Interviewer: The target is a response regulator receiver protein from Chthoniobacter: MNTNSEHGGRLKVLVVDDEPTILFTLKRILEHAGYEVHTAQSGREGWQTFQQGQWDLVTLDRSMPEMNGEEVAAEIRRVAPKTPIVLITGFTGAVVRTWLFDAILGKPFRPAELLDHLRLVLAKYAQPTQRQVA

The starting binder is a nanobody, numbered sequentially along its chain: QVKLQESGGGLVQPGGSLRLSCASSVPITIFKWMGWYRQAPGKQRELVAGIWRDGRTNYADSVKGRFTISRDDAKNTVFLQMNSLTTEDTAVYYCNADLALTGLLIFYWGQGTQVTVSS

Co-folded model of the target and the binder:
Amino acid sequence: MNTNSEHGGRLKVLVVDDEPTILFTLKRILEHAGYEVHTAQSGREGWQTFQQGQWDLVTLDRSMPEMNGEEVAAEIRRVAPKTPIVLITGFTGAVVRTWLFDAILGKPFRPAELLDHLRLVLAKYAQPTQRQVA
Amino acid sequence: QVKLQESGGGLVQPGGSLRLSCASSVPITIFKWMGWYRQAPGKQRELVAGIWRDGRTNYADSVKGRFTISRDDAKNTVFLQMNSLTTEDTAVYYCNADLALTGLLIFYWGQGTQVTVSS
Repeated sequence: MNTNSEHGGRLKVLVVDDEPTILFTLKRILEHAGYEVHTAQSGREGWQTFQQGQWDLVTLDRSMPEMNGEEVAAEIRRVAPKTPIVLITGFTGAVVRTWLFDAILGKPFRPAELLDHLRLVLAKYAQPTQRQVA
Repeated sequence: QVKLQESGGGLVQPGGSLRLSCASSVPITIFKWMGWYRQAPGKQRELVAGIWRDGRTNYADSVKGRFTISRDDAKNTVFLQMNSLTTEDTAVYYCNADLALTGLLIFYWGQGTQVTVSS
């Protein structure tokens, strides 16, 4: 599919949300579009999983117990400042530490809207000679 | 592709002035909001000043009366005039722009410009 990296592999996405129904839904949508998707059910698990691989995109829910989405983003920025991070939230009001994220995507959304929005975020980092984003 | 480029930083004595510029590769009228943040070593990034598309402004308490943010839509540039500088203003200053689309808010950042206030 058109989500392959220029190195022949699929783009890897880490999806972090403490709600299993949301994880299942996001995983299905993104896998159908050709992404390689890994999920985590907590901020701590998300941070642990992030450290064990290389990622093309991370999506984070904001409200998670113990380690919330902003805290996960802060840790990721410390070790991988160029990895795209999208905050997915039902409330798109003021986010205090906007420098931690590349974008905020509001709930609810349709599958096509999610895919189009993630494409726009990935295009922020694209260079004409490096990588194409589906 | 949106790019923001800061300029105007440098070394200045206490009481001095600097003017920072943030040039955008696209019309700044597309952004809901643009602003300046700063980050001193060992501290979190903090808002300094912001300006909305309609011209409304907002300032951190620590800079009110000393700093002025302005925009020039014809030049696709936002400015930060910094007067009466103190050593507490020493930081990297970052330009930021918010692109608001339905259901999506995208953040753009410059690479930063160093401001050093030292005797």

Designer: All structures and binding outcomes here are computed predictions, not lab measurements.

Interviewer: Round one swaps the binder's leucine 105 to glutamate and phenylalanine 107 to histidine, both in the CDR3 loop. Which way does binding move?

Designer: Sharply downward, the prediction says, with no reliable bound arrangement. Binder Leu105 originally rests against target Ile104 and pairs backbones with it, while binder Phe107 nestles among target Thr98 and Phe101 through Ile104. Polar replacements may suit these contacts poorly, though their effects can't be separated. The starting design remains the baseline.

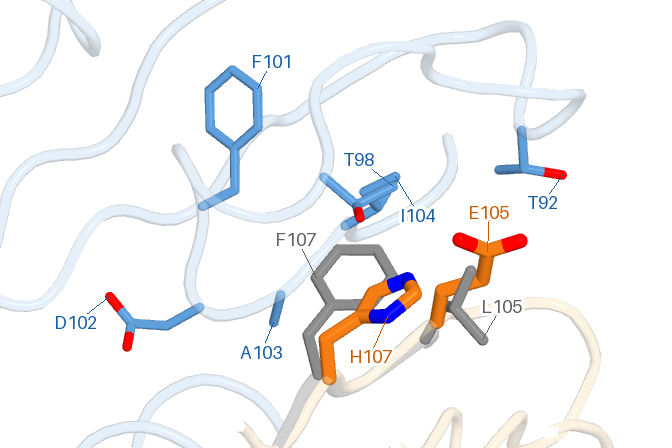
Binder leucine 105 to glutamate and phenylalanine 107 to histidine, overlaid on the earlier pose near target Thr98, Phe101 and Ile104, with old side chains gray, new ones orange and target residues blue. Throughout, dashed lines are the polar contacts of just the one model drawn; the text follows the consensus of the predictions, so the two can differ.

Interviewer: True or false: leucine 105 to lysine would boost affinity.

Designer: False; predicted affinity plunges, and the binder finds no convincing placement. A long, charged side chain probably makes a poor neighbor for the target's hydrophobic Ile104.

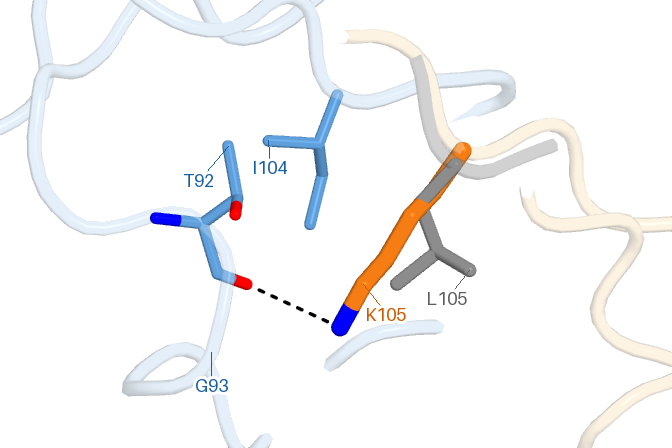
Binder leucine 105 to lysine, near target Thr92, Gly93 and Ile104.

Interviewer: Is leucine 105 to threonine an improvement?

Designer: Yes, a predicted improvement, and it becomes the baseline. Binder Thr105 gives up leucine's packing on target Ile104 but keeps the backbone hydrogen bond, and binder Ile106 now reaches target Leu120. Threonine is small and branched near the backbone, which may favor the extended shape needed to pair with the target's strand.

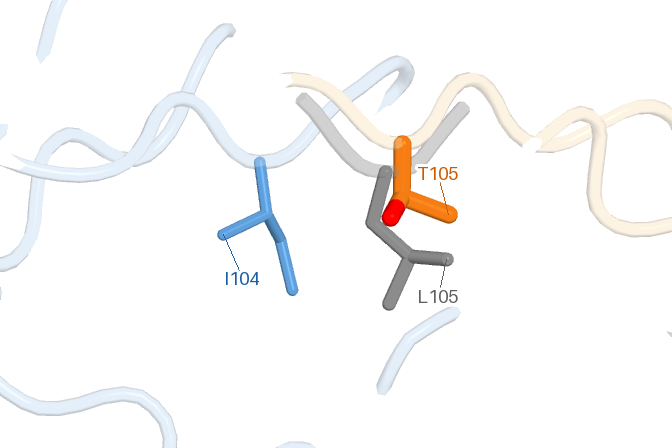
Binder leucine 105 to threonine, beside target Ile104.

Interviewer: Are threonine 102 to asparagine and phenylalanine 107 to tyrosine likely to strengthen binding?

Designer: No, they are predicted to weaken it, so neither stays. The backbone of binder residue 102 still bonds to target His117. Binder Tyr107 keeps its backbone bonds but loses touch with target Phe101. Its added hydroxyl may fit awkwardly, although the asparagine could also be responsible.

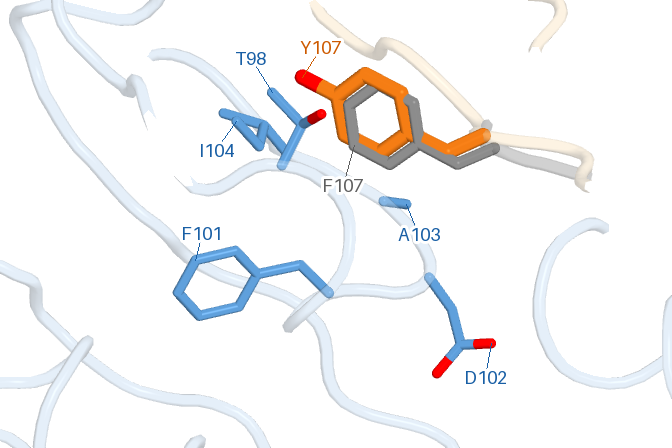
Binder phenylalanine 107 to tyrosine, among target Thr98, Phe101, Asp102 and Ile104.

Interviewer: Does leucine 104 to arginine weaken or strengthen the association?

Designer: It weakens it greatly in the prediction, leaving no dependable pose. Binder Leu104 sits against Leu105 on the target's strand and His117 and Leu120 on its helix. Putting a charge into that largely hydrophobic groove is probably costly.

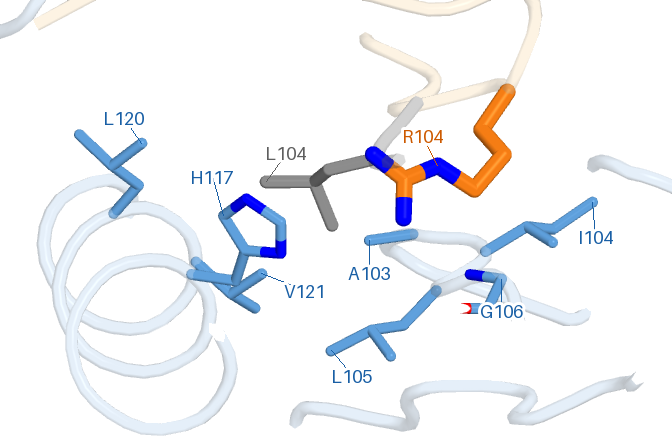
Binder leucine 104 to arginine, overlaid on the earlier pose near target Leu105, His117 and Leu120.

Interviewer: Where does glycine 103 to tyrosine take binding?

Designer: Far downward; the modelled complex no longer settles. Binder Gly103 hydrogen bonds to target Gly106, backbone to backbone, and such a close approach may leave too little room for an aromatic ring.

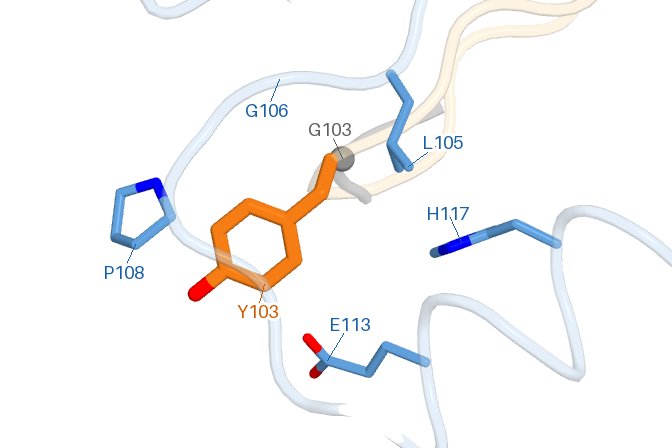
Binder glycine 103 to tyrosine, near target Gly106, Pro108 and His117.

Interviewer: True or false: leucine 104 to isoleucine with phenylalanine 107 to leucine would raise affinity.

Designer: False; computed affinity falls steeply, with no trustworthy pose. Both side chains stay hydrophobic, but one branches differently in the groove by target Leu105, and the other loses its flat ring by target Ile104. Shape apparently matters at one site or both. The Thr105 design is still the baseline.

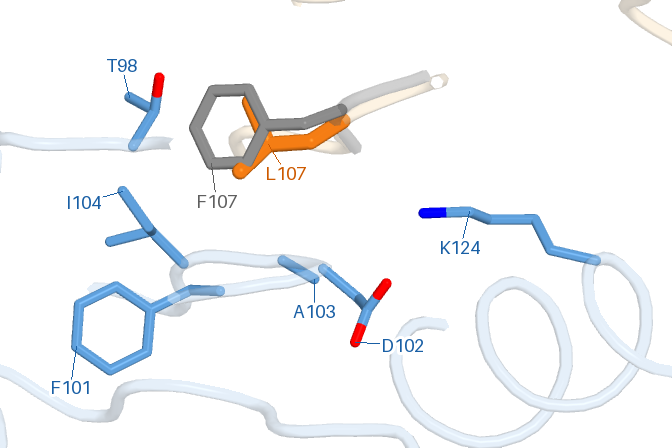
Binder phenylalanine 107 to leucine, near target Thr98, Phe101 and Ile104.

Interviewer: Do aspartate 98 to glutamate, leucine 101 to arginine and glycine 103 to asparagine make a better binder?

Designer: Yes, predicted binding improves, and all three enter the baseline. Binder Asn103 keeps glycine's backbone pairing, packs against target Gly106, and adds hydrogen bonds to target His117 and the backbone of target Gly106 and Pro108. Binder Arg101 leans on target Leu120, which leucine only grazed, while binder residue 98 has no lasting contact either way. Asparagine's compact amide is a plausible contributor, but the swaps share the credit.

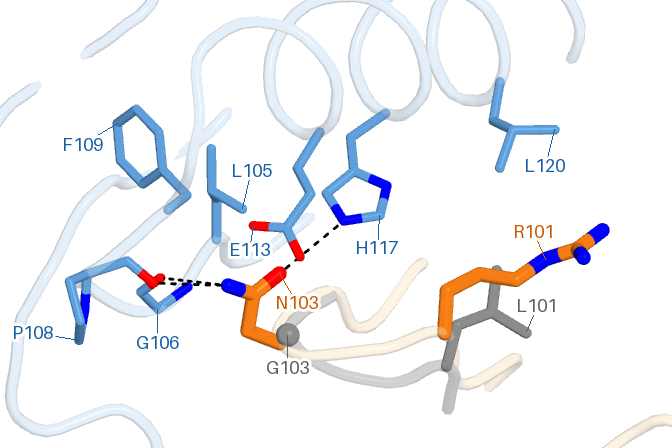
Binder glycine 103 to asparagine and leucine 101 to arginine, near target Gly106, Pro108, His117 and Leu120.

Interviewer: Would asparagine 103 to lysine, leucine 104 to lysine and phenylalanine 107 to tryptophan strengthen binding?

Designer: No, they are expected to weaken it severely, and no clear pose emerges. The binder loses the amide that bonds to target His117, brings charge to target Leu105 and offers a larger ring to target Ile104. Any of these could disrupt the fit.

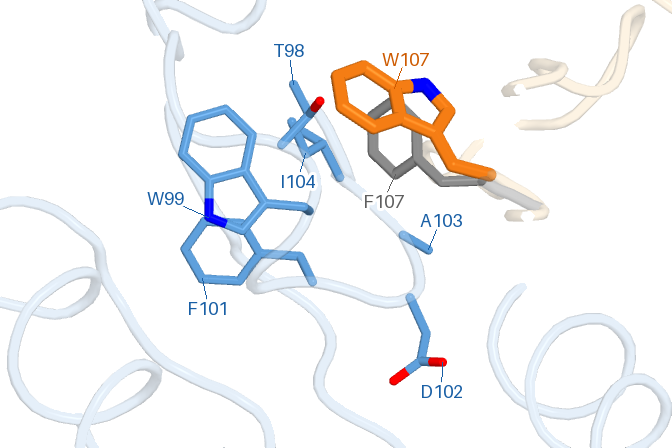
Binder phenylalanine 107 to tryptophan, overlaid on the earlier pose near target Thr98, Phe101 and Ile104.

Interviewer: Do threonine 102 to proline, asparagine 103 to serine and leucine 104 to phenylalanine loosen or tighten the association?

Designer: They loosen it considerably in the prediction. Binder Pro102 loses the bond to target His117, and binder Ser103 keeps only the backbone pairing with target Gly106. Binder Phe104 retains leucine's contacts and, along with binder Ile106, now touches target Ala103. That extra packing apparently can't offset the lost hydrogen bonds or the altered loop shape.

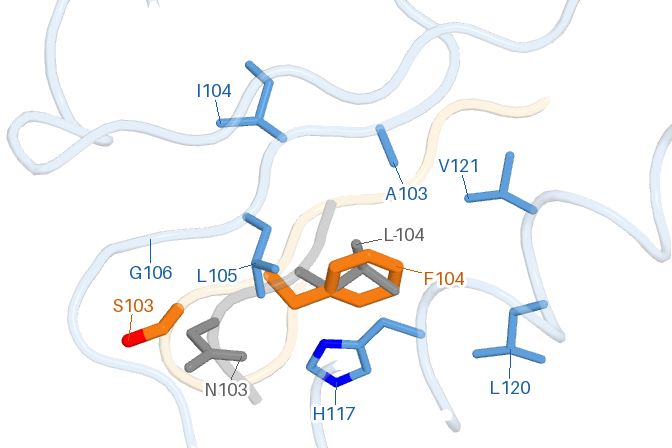
Binder asparagine 103 to serine and leucine 104 to phenylalanine, near target Ala103, Leu105, Gly106 and His117.

Interviewer: In which direction does tyrosine 108 to glutamate shift binding?

Designer: Steeply downward, as modelled, so the baseline keeps its tyrosine. Binder Glu108 still lies against target Lys124, but no salt bridge appears, and binder Thr102 loses its bond to target His117. A broad ring may support lysine's hydrocarbon stem better than an opposite charge does.

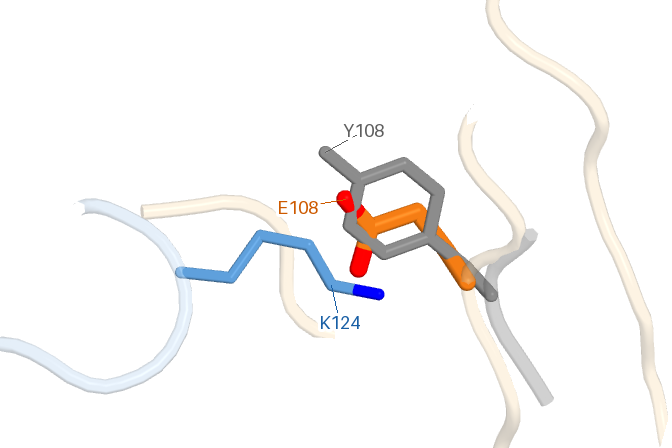
Binder tyrosine 108 to glutamate, beside target Lys124.

Interviewer: True or false: tryptophan 33 to tyrosine with threonine 102 to serine would increase affinity.

Designer: True, predicted affinity goes up, and both join the baseline. Binder residue 33, in CDR1, has no persistent target contact before or after. Binder Ser102 drops the bond to target His117 and merely brushes target Glu113. The contacts don't explain this gain.

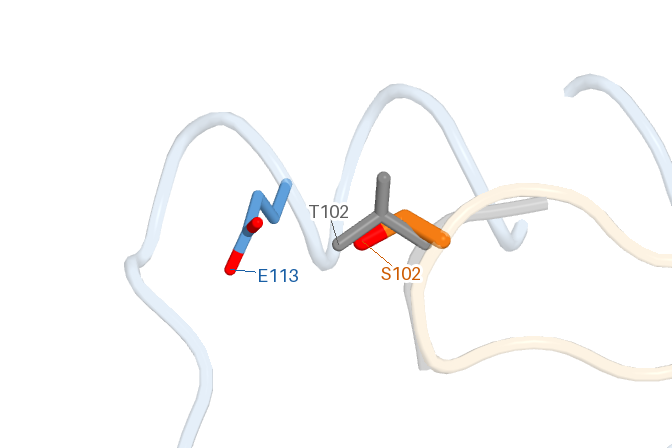
Binder threonine 102 to serine, near target Glu113.

Interviewer: Does leucine 104 to glutamine improve binding?

Designer: No, it is a large predicted regression, without a credible pose. Binder Leu104 now packs against target Leu105, His117 and Val121. Glutamine is uncharged, so polarity alone may be enough to spoil this fit.

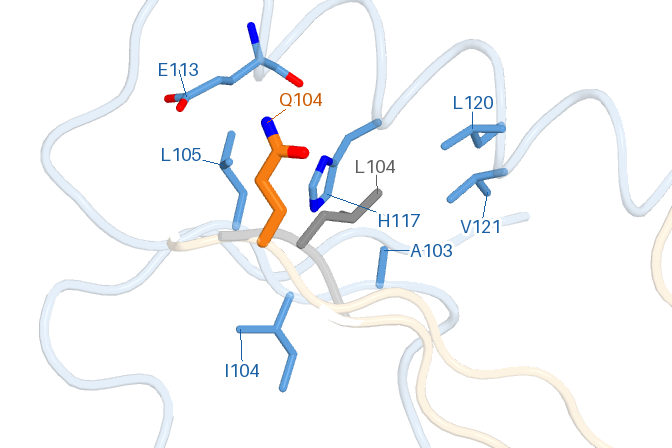
Binder leucine 104 to glutamine, near target Leu105, His117 and Val121.

Interviewer: Is binding likely to strengthen with serine 102 to threonine, leucine 104 to isoleucine and threonine 105 to leucine?

Designer: No, it is predicted to weaken a great deal. Binder Thr102 regains its bond to target His117, but binder Asn103 loses its own. Binder Ile104 touches target Ala103 instead of Val121, and binder Leu105 keeps the backbone pairing. The groove may be less well filled, and the swap at 105 also undoes an earlier gain.

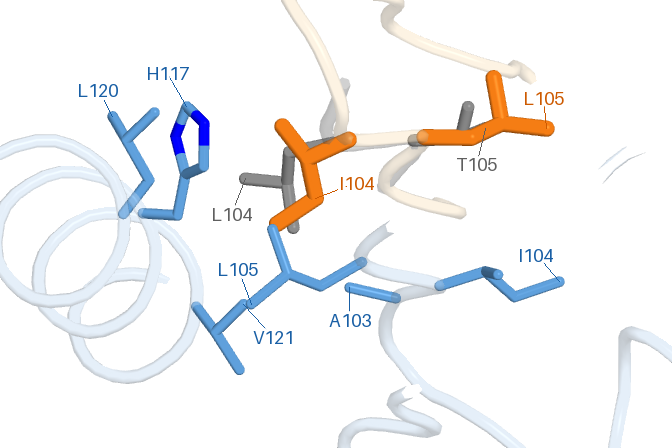
Binder leucine 104 to isoleucine and threonine 105 to leucine, near target Ala103, Ile104, His117 and Val121.

Interviewer: Does leucine 104 to lysine, by itself, weaken or strengthen the association?

Designer: It weakens it drastically in the prediction, and the binder's placement becomes uncertain. As with arginine and glutamine, a polar tip probably can't replace leucine against target Leu105 and Val121.

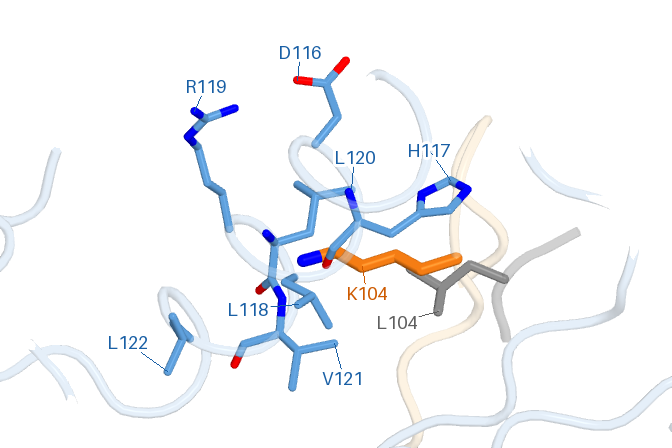
Binder leucine 104 to lysine, overlaid on the earlier pose near target His117, Leu120 and Val121.

Interviewer: Which way does binding go with threonine 105 to asparagine and phenylalanine 107 to tyrosine?

Designer: A long way down, by the computation. Binder Asn105 still pairs with target Ile104, and binder Tyr107 keeps phenylalanine's contacts, so the contacts offer no explanation. Asparagine's weaker preference for strands or tyrosine's hydroxyl might contribute.

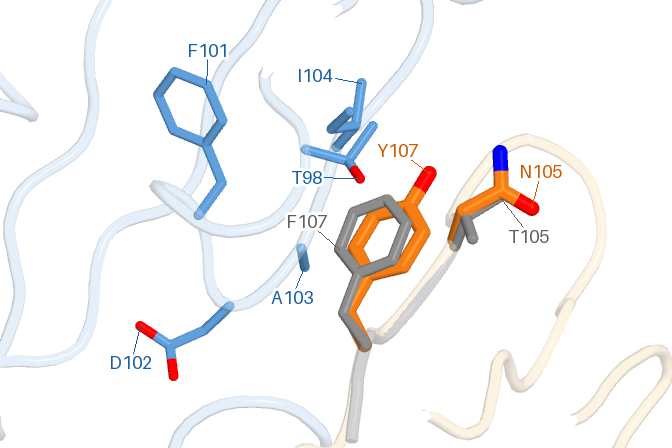
Binder threonine 105 to asparagine and phenylalanine 107 to tyrosine, near target Thr98, Ala103 and Ile104.

Interviewer: True or false: threonine 105 to isoleucine with isoleucine 106 to leucine would boost affinity.

Designer: False; predicted affinity goes down, and the baseline holds. Binder Ile105 keeps the backbone bond. Binder Leu106 stays on target Lys124 but trades target Leu120 for Val121. Binder Leu104 picks up target Leu120, and binder Phe107 packs on target Asp102. The packing is rearranged with no obvious cause for the decline.

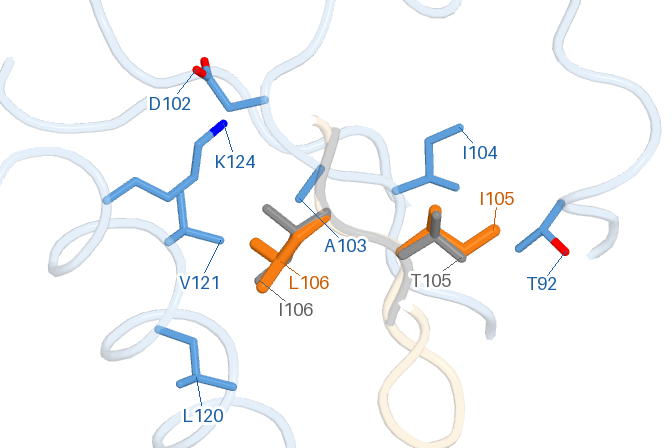
Binder threonine 105 to isoleucine and isoleucine 106 to leucine, near target Ile104, Leu120, Val121 and Lys124.

Interviewer: Are threonine 105 to phenylalanine, isoleucine 106 to tyrosine and phenylalanine 107 to tyrosine an improvement?

Designer: No, a major predicted regression, with no well-defined complex. These binder residues normally lie along the target's strand at Ile104 and its helix at Leu120 and Lys124. Consecutive aromatic rings may crowd that space.

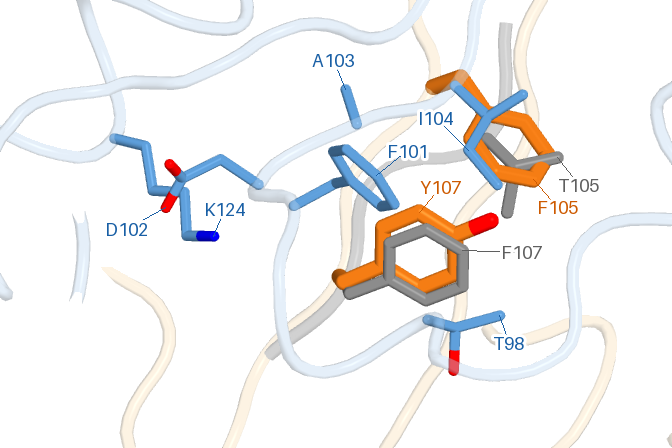
Binder threonine 105 to phenylalanine and phenylalanine 107 to tyrosine, overlaid on the earlier pose near target Thr98, Ile104 and Lys124.

Interviewer: Which design comes out best overall?

Designer: The baseline from round twelve: QVKLQESGGGLVQPGGSLRLSCASSVPITIFKYMGWYRQAPGKQRELVAGIWRDGRTNYADSVKGRFTISRDDAKNTVFLQMNSLTTEDTAVYYCNAELARSNLTIFYWGQGTQVTVSS

It carries Tyr33, Glu98, Arg101, Ser102, Asn103 and Thr105. Its modelled interface is confident, and it is predicted to bind far better than the starting design.

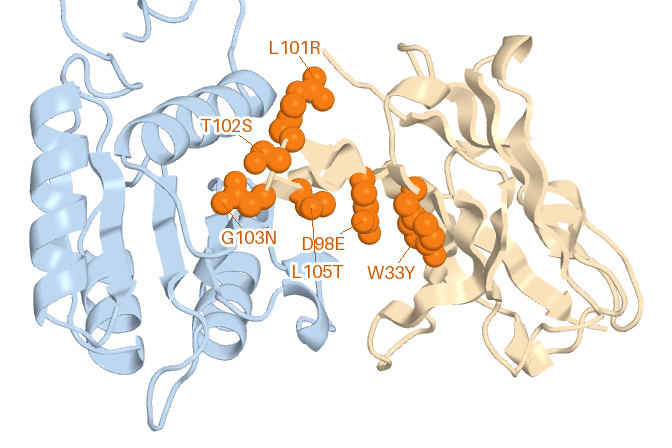
The final complex, with the target pale blue, the binder pale orange and side chains that differ from the start as orange spheres.

Interviewer: What does this target want from a binder?

Designer: The predictions favor a CDR3 that lies along the target's strand, with binder residues 103, 105 and 107 pairing backbones with target Gly106, Ile104 and Asp102. At binder 103 they favor asparagine, whose amide reaches target His117 and nearby backbone, though it arrives with other swaps. At 105 they favor small, branched threonine.

For packing, they favor binder Leu104 in the groove of target Leu105, His117 and Val121, and binder Ile106 against target Leu120 and Lys124. Binder Phe107 covers target Thr98, Ala103 and Ile104; every variant replacing it fares worse, although it never changes alone. Binder Tyr108 rests on target Lys124, and the framework's Tyr37, Arg45 and Trp109, never varied, pack on target Trp99.

The clearest things to avoid in the binder, by these predictions, are polar or charged side chains at 104, a bulky ring at 103, lysine at 105 and glutamate at 108. Even conservative swaps in this stretch can lower predicted binding when combined, which suggests that exact shape matters as well as chemistry.